Editing a small binder for an archaeal ACT domain protein

The target was an ACT domain-containing protein from Methanobacteriales.

Target sequence: MRLNLVIELRDAPGQLVSVLEPLGSTGVNIVTVIHERDREYGPVVPVQLTVEGDRETLDAAIGRLQEQGVNIIEMDGAPLREKFTTILIGDIAEGDLQETVEAVNSVQGASVLDLSLRMSEGRSAARITVEAEHGSRDEVLRRINEAAMERNLLLVSEV

Starting binder sequence: SRAWEILKQELPEIAAALKKVMKGEDEDEAFDAIFKLSDELMAFAKKHGYPNIEVDPDDEDDDQ

Computed backbone of the complex, before any changes:
């Protein structure tokens, strides 16, 4: 998969190389680099990057840039978003799902896209599809897991 | 995914159903299978000490 980034670099010799070398060490494929030479922004220059890799590798690349203090100003013109699905199994009360939805929606950049509840003779299963900004997945899963544990529900999550 | 691999070995019918629910395929039948076997799934999670089960619905090794 591909990710388009716009980052800011100081307008100084070697800055681009100093960013690209650690970025490449994450294993991403650097497809495109556009280094704009427009100087109207003073001491920083925007650089457009297109990188390619799997989700884990792309996440590592973003993390590496952030660790270096690189200012990322755009990702594909907007935050990267991902969808994932969870299933809750057990004896689900209606209020339990509402609390779970609220917990997901309380995470910045996350929202519930779809909710399917099926019930039969005191047994329930709910499928919850979440759309979340890059980096919010772990917090969303943590919130859902806490809600499930409090209610003795089994959580089944997508890897 | 250790839990997922063991689940596929011990309870293959419910593993298949969970995968279908994750994909949104044959939902009525998949949920019915989950209900039919829900006691076994809950016992599996308790027996193995799993607080949750992580499923890879797109793994390509599910057919053989």
């Amino acid at each position: 998969m591909r990710l388009n980034l716009v980052i800011e670099l100081r307008d100084a010799p070697g800055q681009l190389v100093s960013v690209l070398e650690p970025l490449g060490s994450t294993g991403v494929n650097i497809v495109t680099v556009i280094h704009e030479r427009d100087r109207e922004y003073g001491p920083v220059v925007p650089v457009q990057l297109t990188v390619e890799g799997d989700r884990e590798t792309l996440d590592a690349a973003i993390g590496r840039l952030q660790e270096q203090g690189v200012n990322i100003i755009e990702m594909d013109g907007a935050p990267l978003r991902e969808k994932f699905t969870t299933i809750l199994i057990g004896d689900i009360a209606e209020g339990d799902l509402q609390e779970t939805v609220e917990a997901v929606n309380s995470v910045q950049g996350a929202s519930v896209l779809d909710l399917s509840l099926r019930m039969s003779e005191g047994r329930s299963a709910a499928r919850i599809t979440v759309e979340a900004e890059h980096g919010s997945r772990d917090e969303v899963l943590r919130r859902i897991n806490e809600a499930a544990m409090e209610r003795n529900l089994l959580l089944v999550s997508e890897v | 995914s250790r839990a997922w691999e063991i689940l596929k070995q011990e309870l293959p019918e419910i593993a298949a159903a969970l995968k279908k629910v994750m994909k949104g395929e044959d939902e009525d039948e998949a949920f019915d299978a989950i209900f039919k076997l829900s006691d076994e799934l809950m016992a599996f999670a308790k027996k193995h000490g799993y607080p949750n089960i992580e499923v890879d619905p797109d793994d390509e090794d599910d057919d053989q």

Nothing here was measured experimentally: the structures and binding effects are all computational predictions.

The first mutant changed binder Asp39 to Glu and Met42 to Leu. These helix residues had formed a salt bridge with target Arg123 and packed against target Leu154, respectively. The substitutions were neutral for predicted affinity, so the starting design remained the parent sequence. Leu42 kept the hydrophobic contact, while Glu39 only grazed Arg123, suggesting that the salt bridge was dispensable.

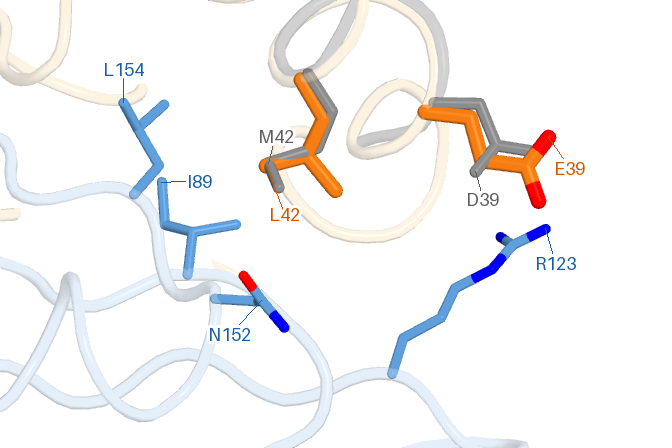
Met42 to Leu and Asp39 to Glu near target Ile89, Arg123 and Leu154, with old side chains gray, new ones orange and target residues blue. The close-ups each come from a single predicted structure, whose polar contacts are dashed; the text counts only contacts that most of the models share.

Next came Phe35 to Asp and Leu41 to Tyr, in the same helix. Phe35 had lain across target Arg118 to Ser120 and Arg123 to Ala125, while Leu41 touched target Leu154. The computed effect on binding was unfavorable, and the edits were dropped. Asp35 traded broad packing for a hydrogen bond to target Ser120. Tyr41 reached target Ile89 and Val156 as well, but the binder's strand lost some packing, perhaps displaced by the larger ring.

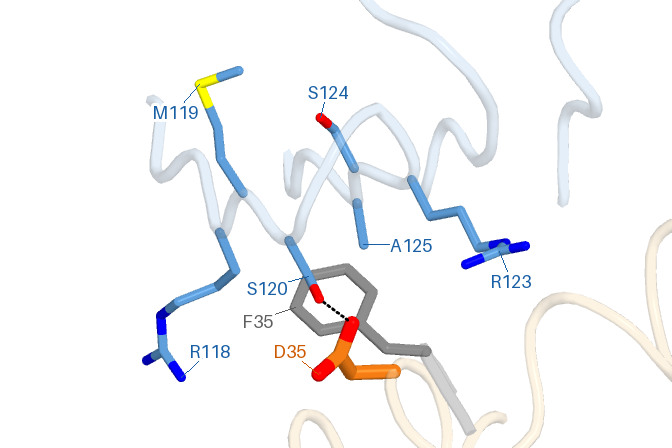
Phe35 to Asp, with target Arg118, Ser120, Arg123 and Ala125.

Another mutant paired Ile14 to Leu, at a helix position without steady target contact, with Asp39 to Pro, at the salt bridge to target Arg123. By the model's reckoning, it bound as well as the parent sequence, which stayed. Leu14 remained off the interface and Pro39 packed against Arg123, again suggesting that no charge was needed there.

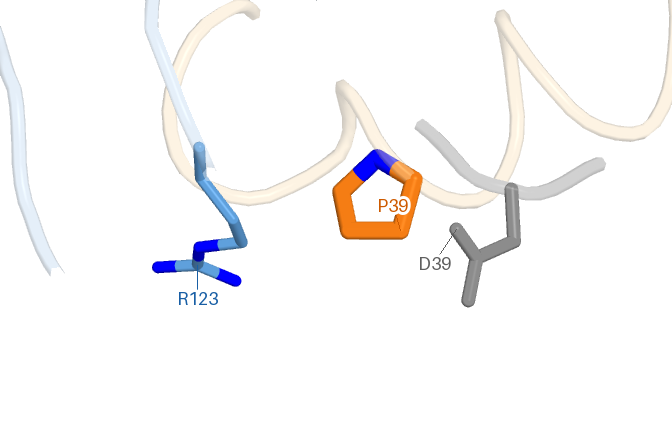
Asp39 to Pro beside target Arg123.

Met42 to Leu then returned with Pro51 to Tyr. Met42 had rested on target Leu154, and Pro51, in the loop before the binder's strand, had only brushed target Asn145, Leu154 and Leu155. Predicted binding held level, and neither edit was kept. Tyr51 packed against target Met149 and made a backbone hydrogen bond with target Leu155. Packing lost at binder Ile34, Val55 and Pro57 may have offset those gains.

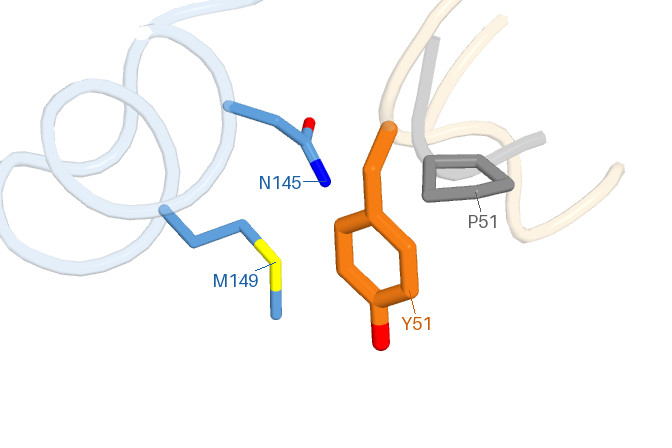
Pro51 to Tyr, with target Asn145 and Met149.

Phe31 to Trp altered a helix residue lying on target Arg118 and Ala125, while Glu54 to Asn altered a strand residue skimming target Ser157 and Val159. The target was expected to be bound just as well, and the parent sequence stood. Trp31 extended to target Ile87 and Arg127, so this surface apparently had room for a larger aromatic. Asn54 stayed peripheral.

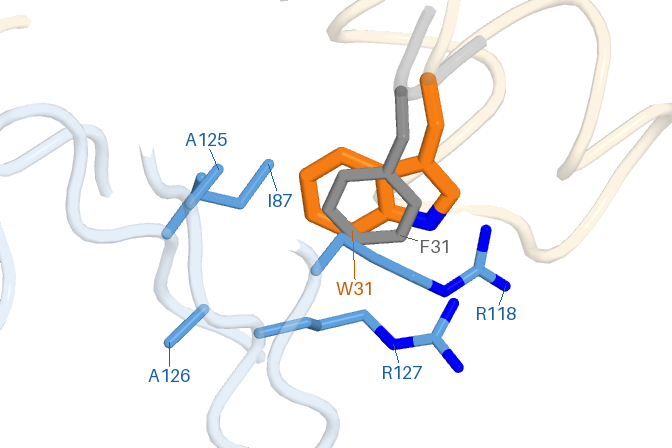
Phe31 to Trp among target Ile87, Arg118, Ala125 and Arg127.

Leu18 to Gly and Leu41 to Asp replaced helix residues that had packed against target Val156 and Leu154, respectively. The substitutions reduced predicted affinity and were discarded. Gly18 barely reached target Ile87, and Asp41 had no steady contact. Either edit could have been responsible, since each stripped hydrophobic cover from the target's strand, and glycine also tends to destabilize helices.

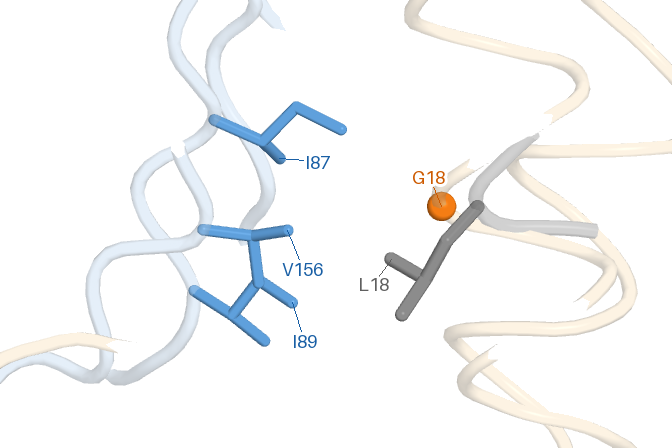
Leu18 to Gly near target Ile87, Ile89 and Val156.

Phe35 to Asp was tried again, now with Val55 to Met. Phe35 had covered the surface around target Ser120. Val55, in the binder's strand, had packed on target Val156 and made backbone hydrogen bonds with target Ser157 and Val159. The modelled effect was negligible, leaving the parent sequence in place. Asp35 again bonded to Ser120, and Met55 preserved the strand pairing. Phe35 thus seemed replaceable, which cast suspicion on Tyr41 in the earlier pair.

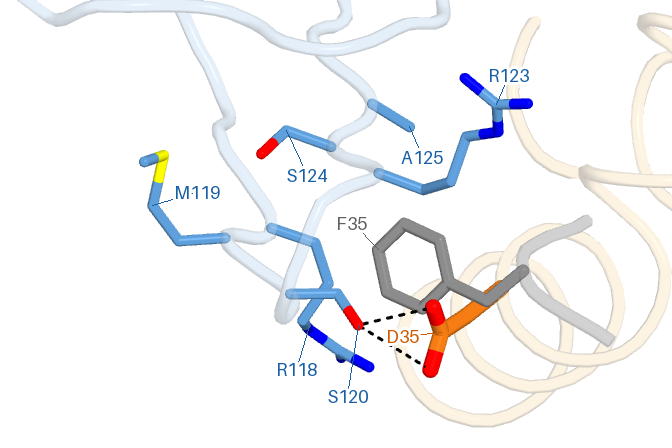
Phe35 to Asp, with target Arg118, Met119, Ser120 and Arg123.

The next edits were Leu41 to Trp, at the contact with target Leu154, and Val55 to Asn, in the strand running along target Val156, Ser157 and Val159. The model judged this mutant a weaker binder, and it was set aside. Trp41 touched target Ile89 and Leu154, but binder Met42 lost Leu154, and Asn55 lost the backbone bond to Val159. Crowding at 41 or a frayed strand end could explain the decline.

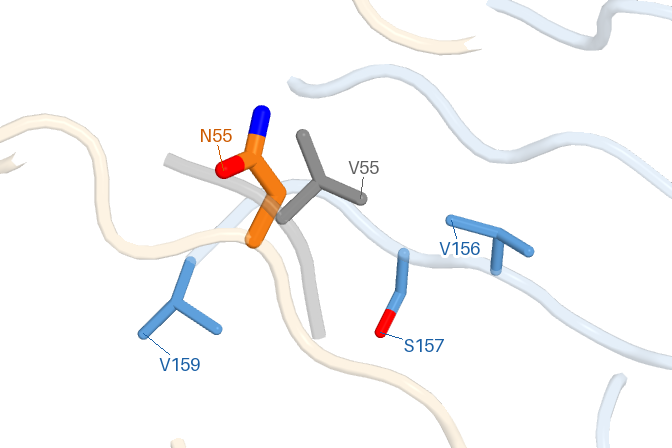
Val55 to Asn alongside target Val156, Ser157 and Val159.

Ile34 to Lys and Ala45 to Tyr changed helix residues that had rested against target Ile89 and Leu154, respectively. Predicted binding fell sharply, and the mutant was rejected. The model could not place it on the target with confidence, so there were no contacts to interpret. A charge against a hydrophobic residue and a large ring in an alanine's space were both plausible causes.

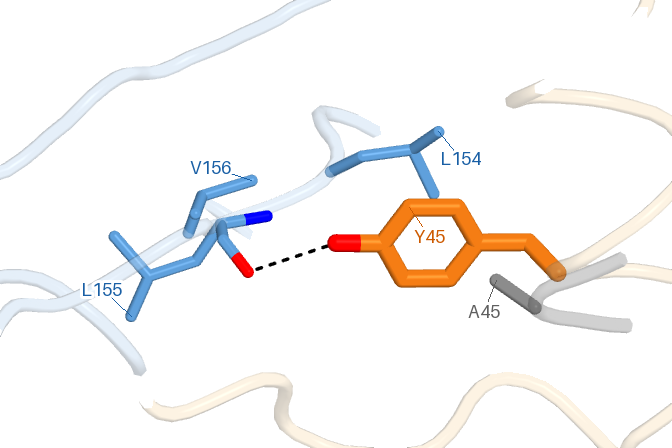
Ala45 to Tyr, with target Leu154, Leu155 and Val156.

Asp28 to Asn changed a helix residue that had formed a salt bridge with target Arg118, and Asn52 to Ser a strand residue touching target Leu155. The mutant was expected to hold the target about as well as the parent sequence, which was retained. Ser52 still touched Leu155, while Asn28 hardly met Arg118. This salt bridge, too, appeared to contribute little.

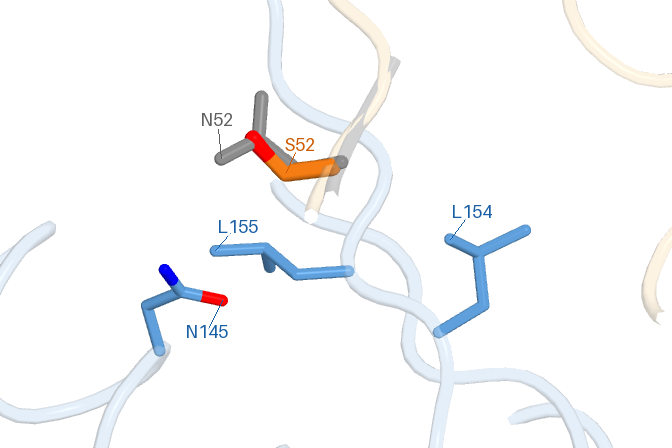
Asn52 to Ser near target Asn145, Leu154 and Leu155.

Then came Ile34 to Leu, at the contact with target Ile89, and Pro57 to Asp, in a loop resting on target Glu158. The substitutions left predicted affinity about the same and were not adopted. Leu34 preserved the hydrophobic packing, as might be expected of a similarly sized side chain. Asp57 made no steady contact, suggesting that the proline's contribution was small.

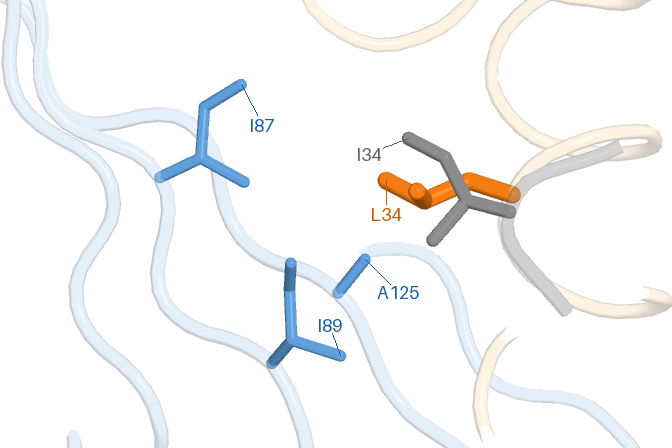
Ile34 to Leu, with target Ile87, Ile89 and Ala125.

Phe35 to Ala was combined with Pro51 to Asn. Phe35 had spread between target Arg118 and Ala125, whereas Pro51 had only skimmed the area around target Leu155. The computed effect was favorable, and this mutant became the parent sequence. Ala35 touched just Arg118, and Asn51 made a backbone hydrogen bond with Leu155. Binder Phe31 reached target Ser116, while binder Glu27 exchanged its salt bridge to target Arg127 for a backbone hydrogen bond and binder Asp28 picked up the bridge.

Replacing proline frees a backbone NH, which may have extended the strand pairing. However, Tyr51 had also bonded to Leu155 without a predicted gain, so the helix resettling around the smaller Ala35 may have mattered too.

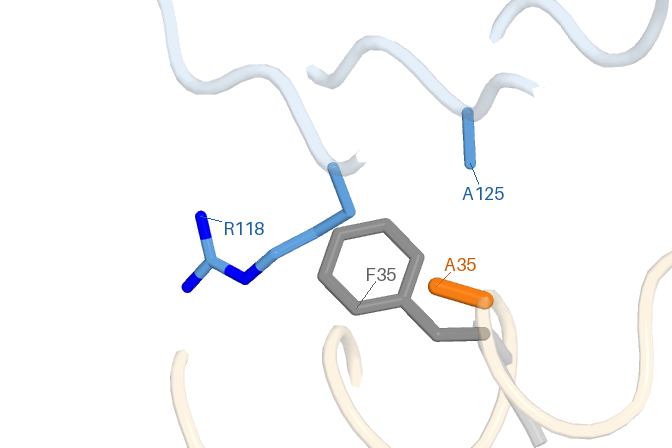
Phe35 to Ala near target Arg118 and Ala125, with the old binder laid onto the new pose.

On this background came Glu27 to Asp and Ser38 to Asp, both in one helix. Glu27 had made the backbone bond to target Arg127, and Ser38 had lightly touched target Ile89 and Arg123. The model rated the mutant a far weaker binder, and it was dropped. Asp27 lost steady contact. Asp38 bonded to the backbone of target Ser124 but pressed a charge against hydrophobic Ile89, a likely cost. Binder Asp28 also lost its bridge to Arg127, and binder Asn51 its backbone bond.

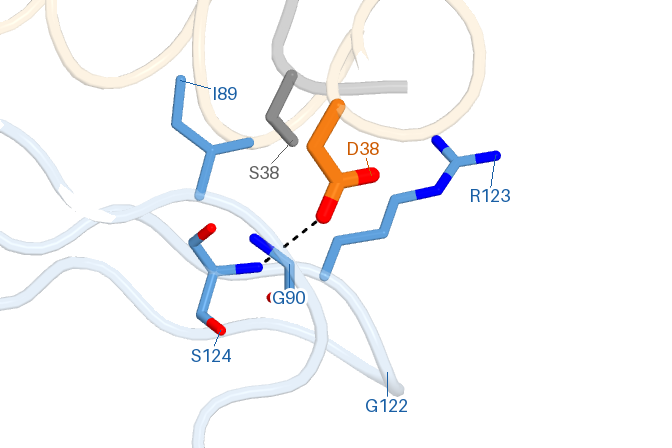
Ser38 to Asp, with target Ile89, Gly90, Arg123 and Ser124.

Glu27 to Tyr revisited the contact with target Arg127, alongside Tyr50 to Glu, at a loop residue grazing target Leu154. Predicted binding went down, so the parent sequence stayed. Tyr27 packed against Arg127, Glu50 remained marginal, and binder Asp28 switched from Arg127 to target Arg118. As in the previous mutant, Arg127 had lost its acidic partner, which may have contributed.

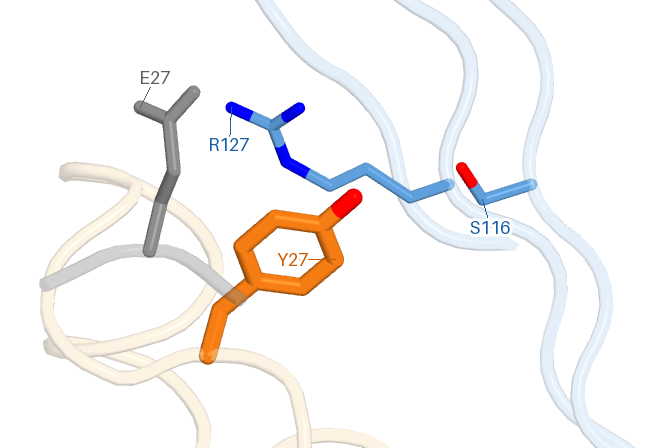
Glu27 to Tyr beside target Ser116 and Arg127.

Phe31 to Val came with Val55 to Arg. Phe31 by then covered target Ile87, Ser116, Arg118 and Ala125 to Arg127, while Val55 paired with target Ser157 and Val159. The target was predicted to be bound far less well, and both edits were rejected. Arg55 kept the pairing and added a salt bridge to target Glu158, but Val31 lost Ile87, Ser116 and Ala126, and binder Asn51 lost its backbone bond. Since Trp31 had been tolerated, losing the aromatic surface was a likely cause.

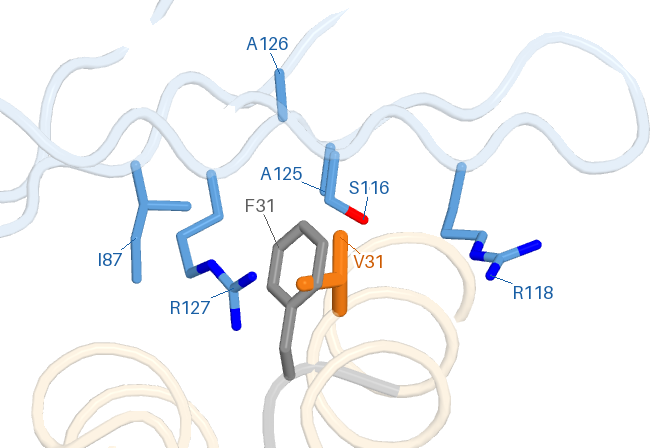
Phe31 to Val among target Ile87, Ser116, Arg118 and Arg127.

Val55 to Asp and Pro57 to Ile changed the strand residue paired with target Ser157 and Val159 and the loop residue touching target Glu158. These substitutions lowered predicted affinity and were not kept. Ile57 made no steady contact, and Asp55, like Asn55 earlier, lost the bond to Val159. Both Asp and Asn are poor strand formers, and losing the Pro57 contact had been tolerated before, so position 55 was the likelier cause.

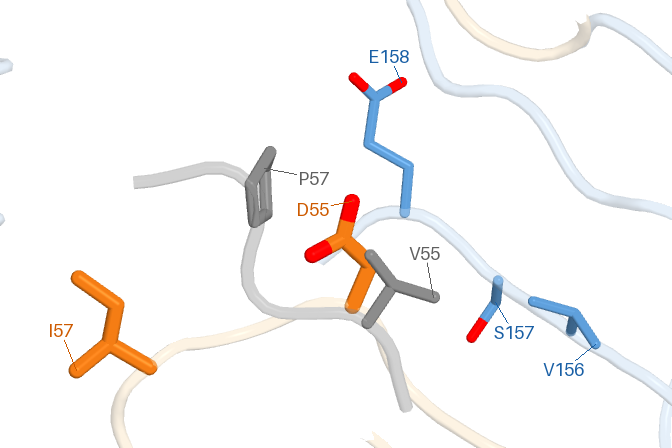
Val55 to Asp and Pro57 to Ile, with target Val156, Ser157 and Glu158.

Met22 to Phe changed a helix residue lying on target Thr85 and Val156 to Glu158, and Asn52 to Arg changed the strand residue touching target Leu155. The modelled effect on binding was favorable, and both edits were carried forward. Phe22 kept the old contacts and added target Ile87. Arg52 stayed on Leu155 and hydrogen bonded to target Ser157, while binder Glu27 regained its salt bridge to target Arg127. Fuller packing and the added polar contacts could each have helped.

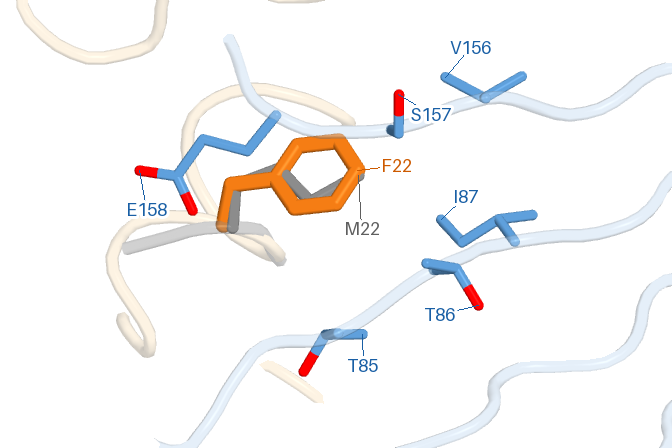
Met22 to Phe against target Thr85, Ile87, Val156 and Glu158.

That mutant was the best overall, with a confidently modelled interface and far better predicted binding than the start. It carried Met22 to Phe, Phe35 to Ala, Pro51 to Asn and Asn52 to Arg.

Final binder sequence: SRAWEILKQELPEIAAALKKVFKGEDEDEAFDAIAKLSDELMAFAKKHGYNRIEVDPDDEDDDQ

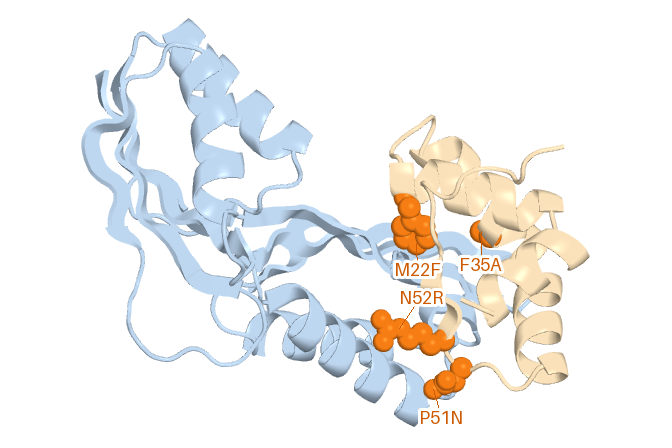
The final complex, with the target pale blue, the binder pale orange and side chains that differ from the start as orange spheres.

For this target, the predictions favor a binder that pairs with the strand at target Leu155, Ser157 and Val159, using the backbone of binder positions 51, 53 and 55. They favor Asn at 51, Arg at 52 and Val or Met at 55. Beside that strand, they favor hydrophobic cover for target Ile87, Ile89, Leu154 and Val156: Leu at binder 18 and 41, Phe at 22, Ile or Leu at 34, Met or Leu at 42 and Ala at 45. Binder position 31 appears to need an aromatic over target Ala125, while 35 can be small. Acidic residues at binder 27 and 28 suit target Arg127, whereas the charge at binder 39 seems optional.

The predictions argue against charges at binder 34, 38 or 41, bulky rings at 41 or 45, Gly at 18, shrinking Phe31, replacing Glu27, and Asn, Asp or Arg at 55. Because every edit came in a pair, each of these preferences remains an inference.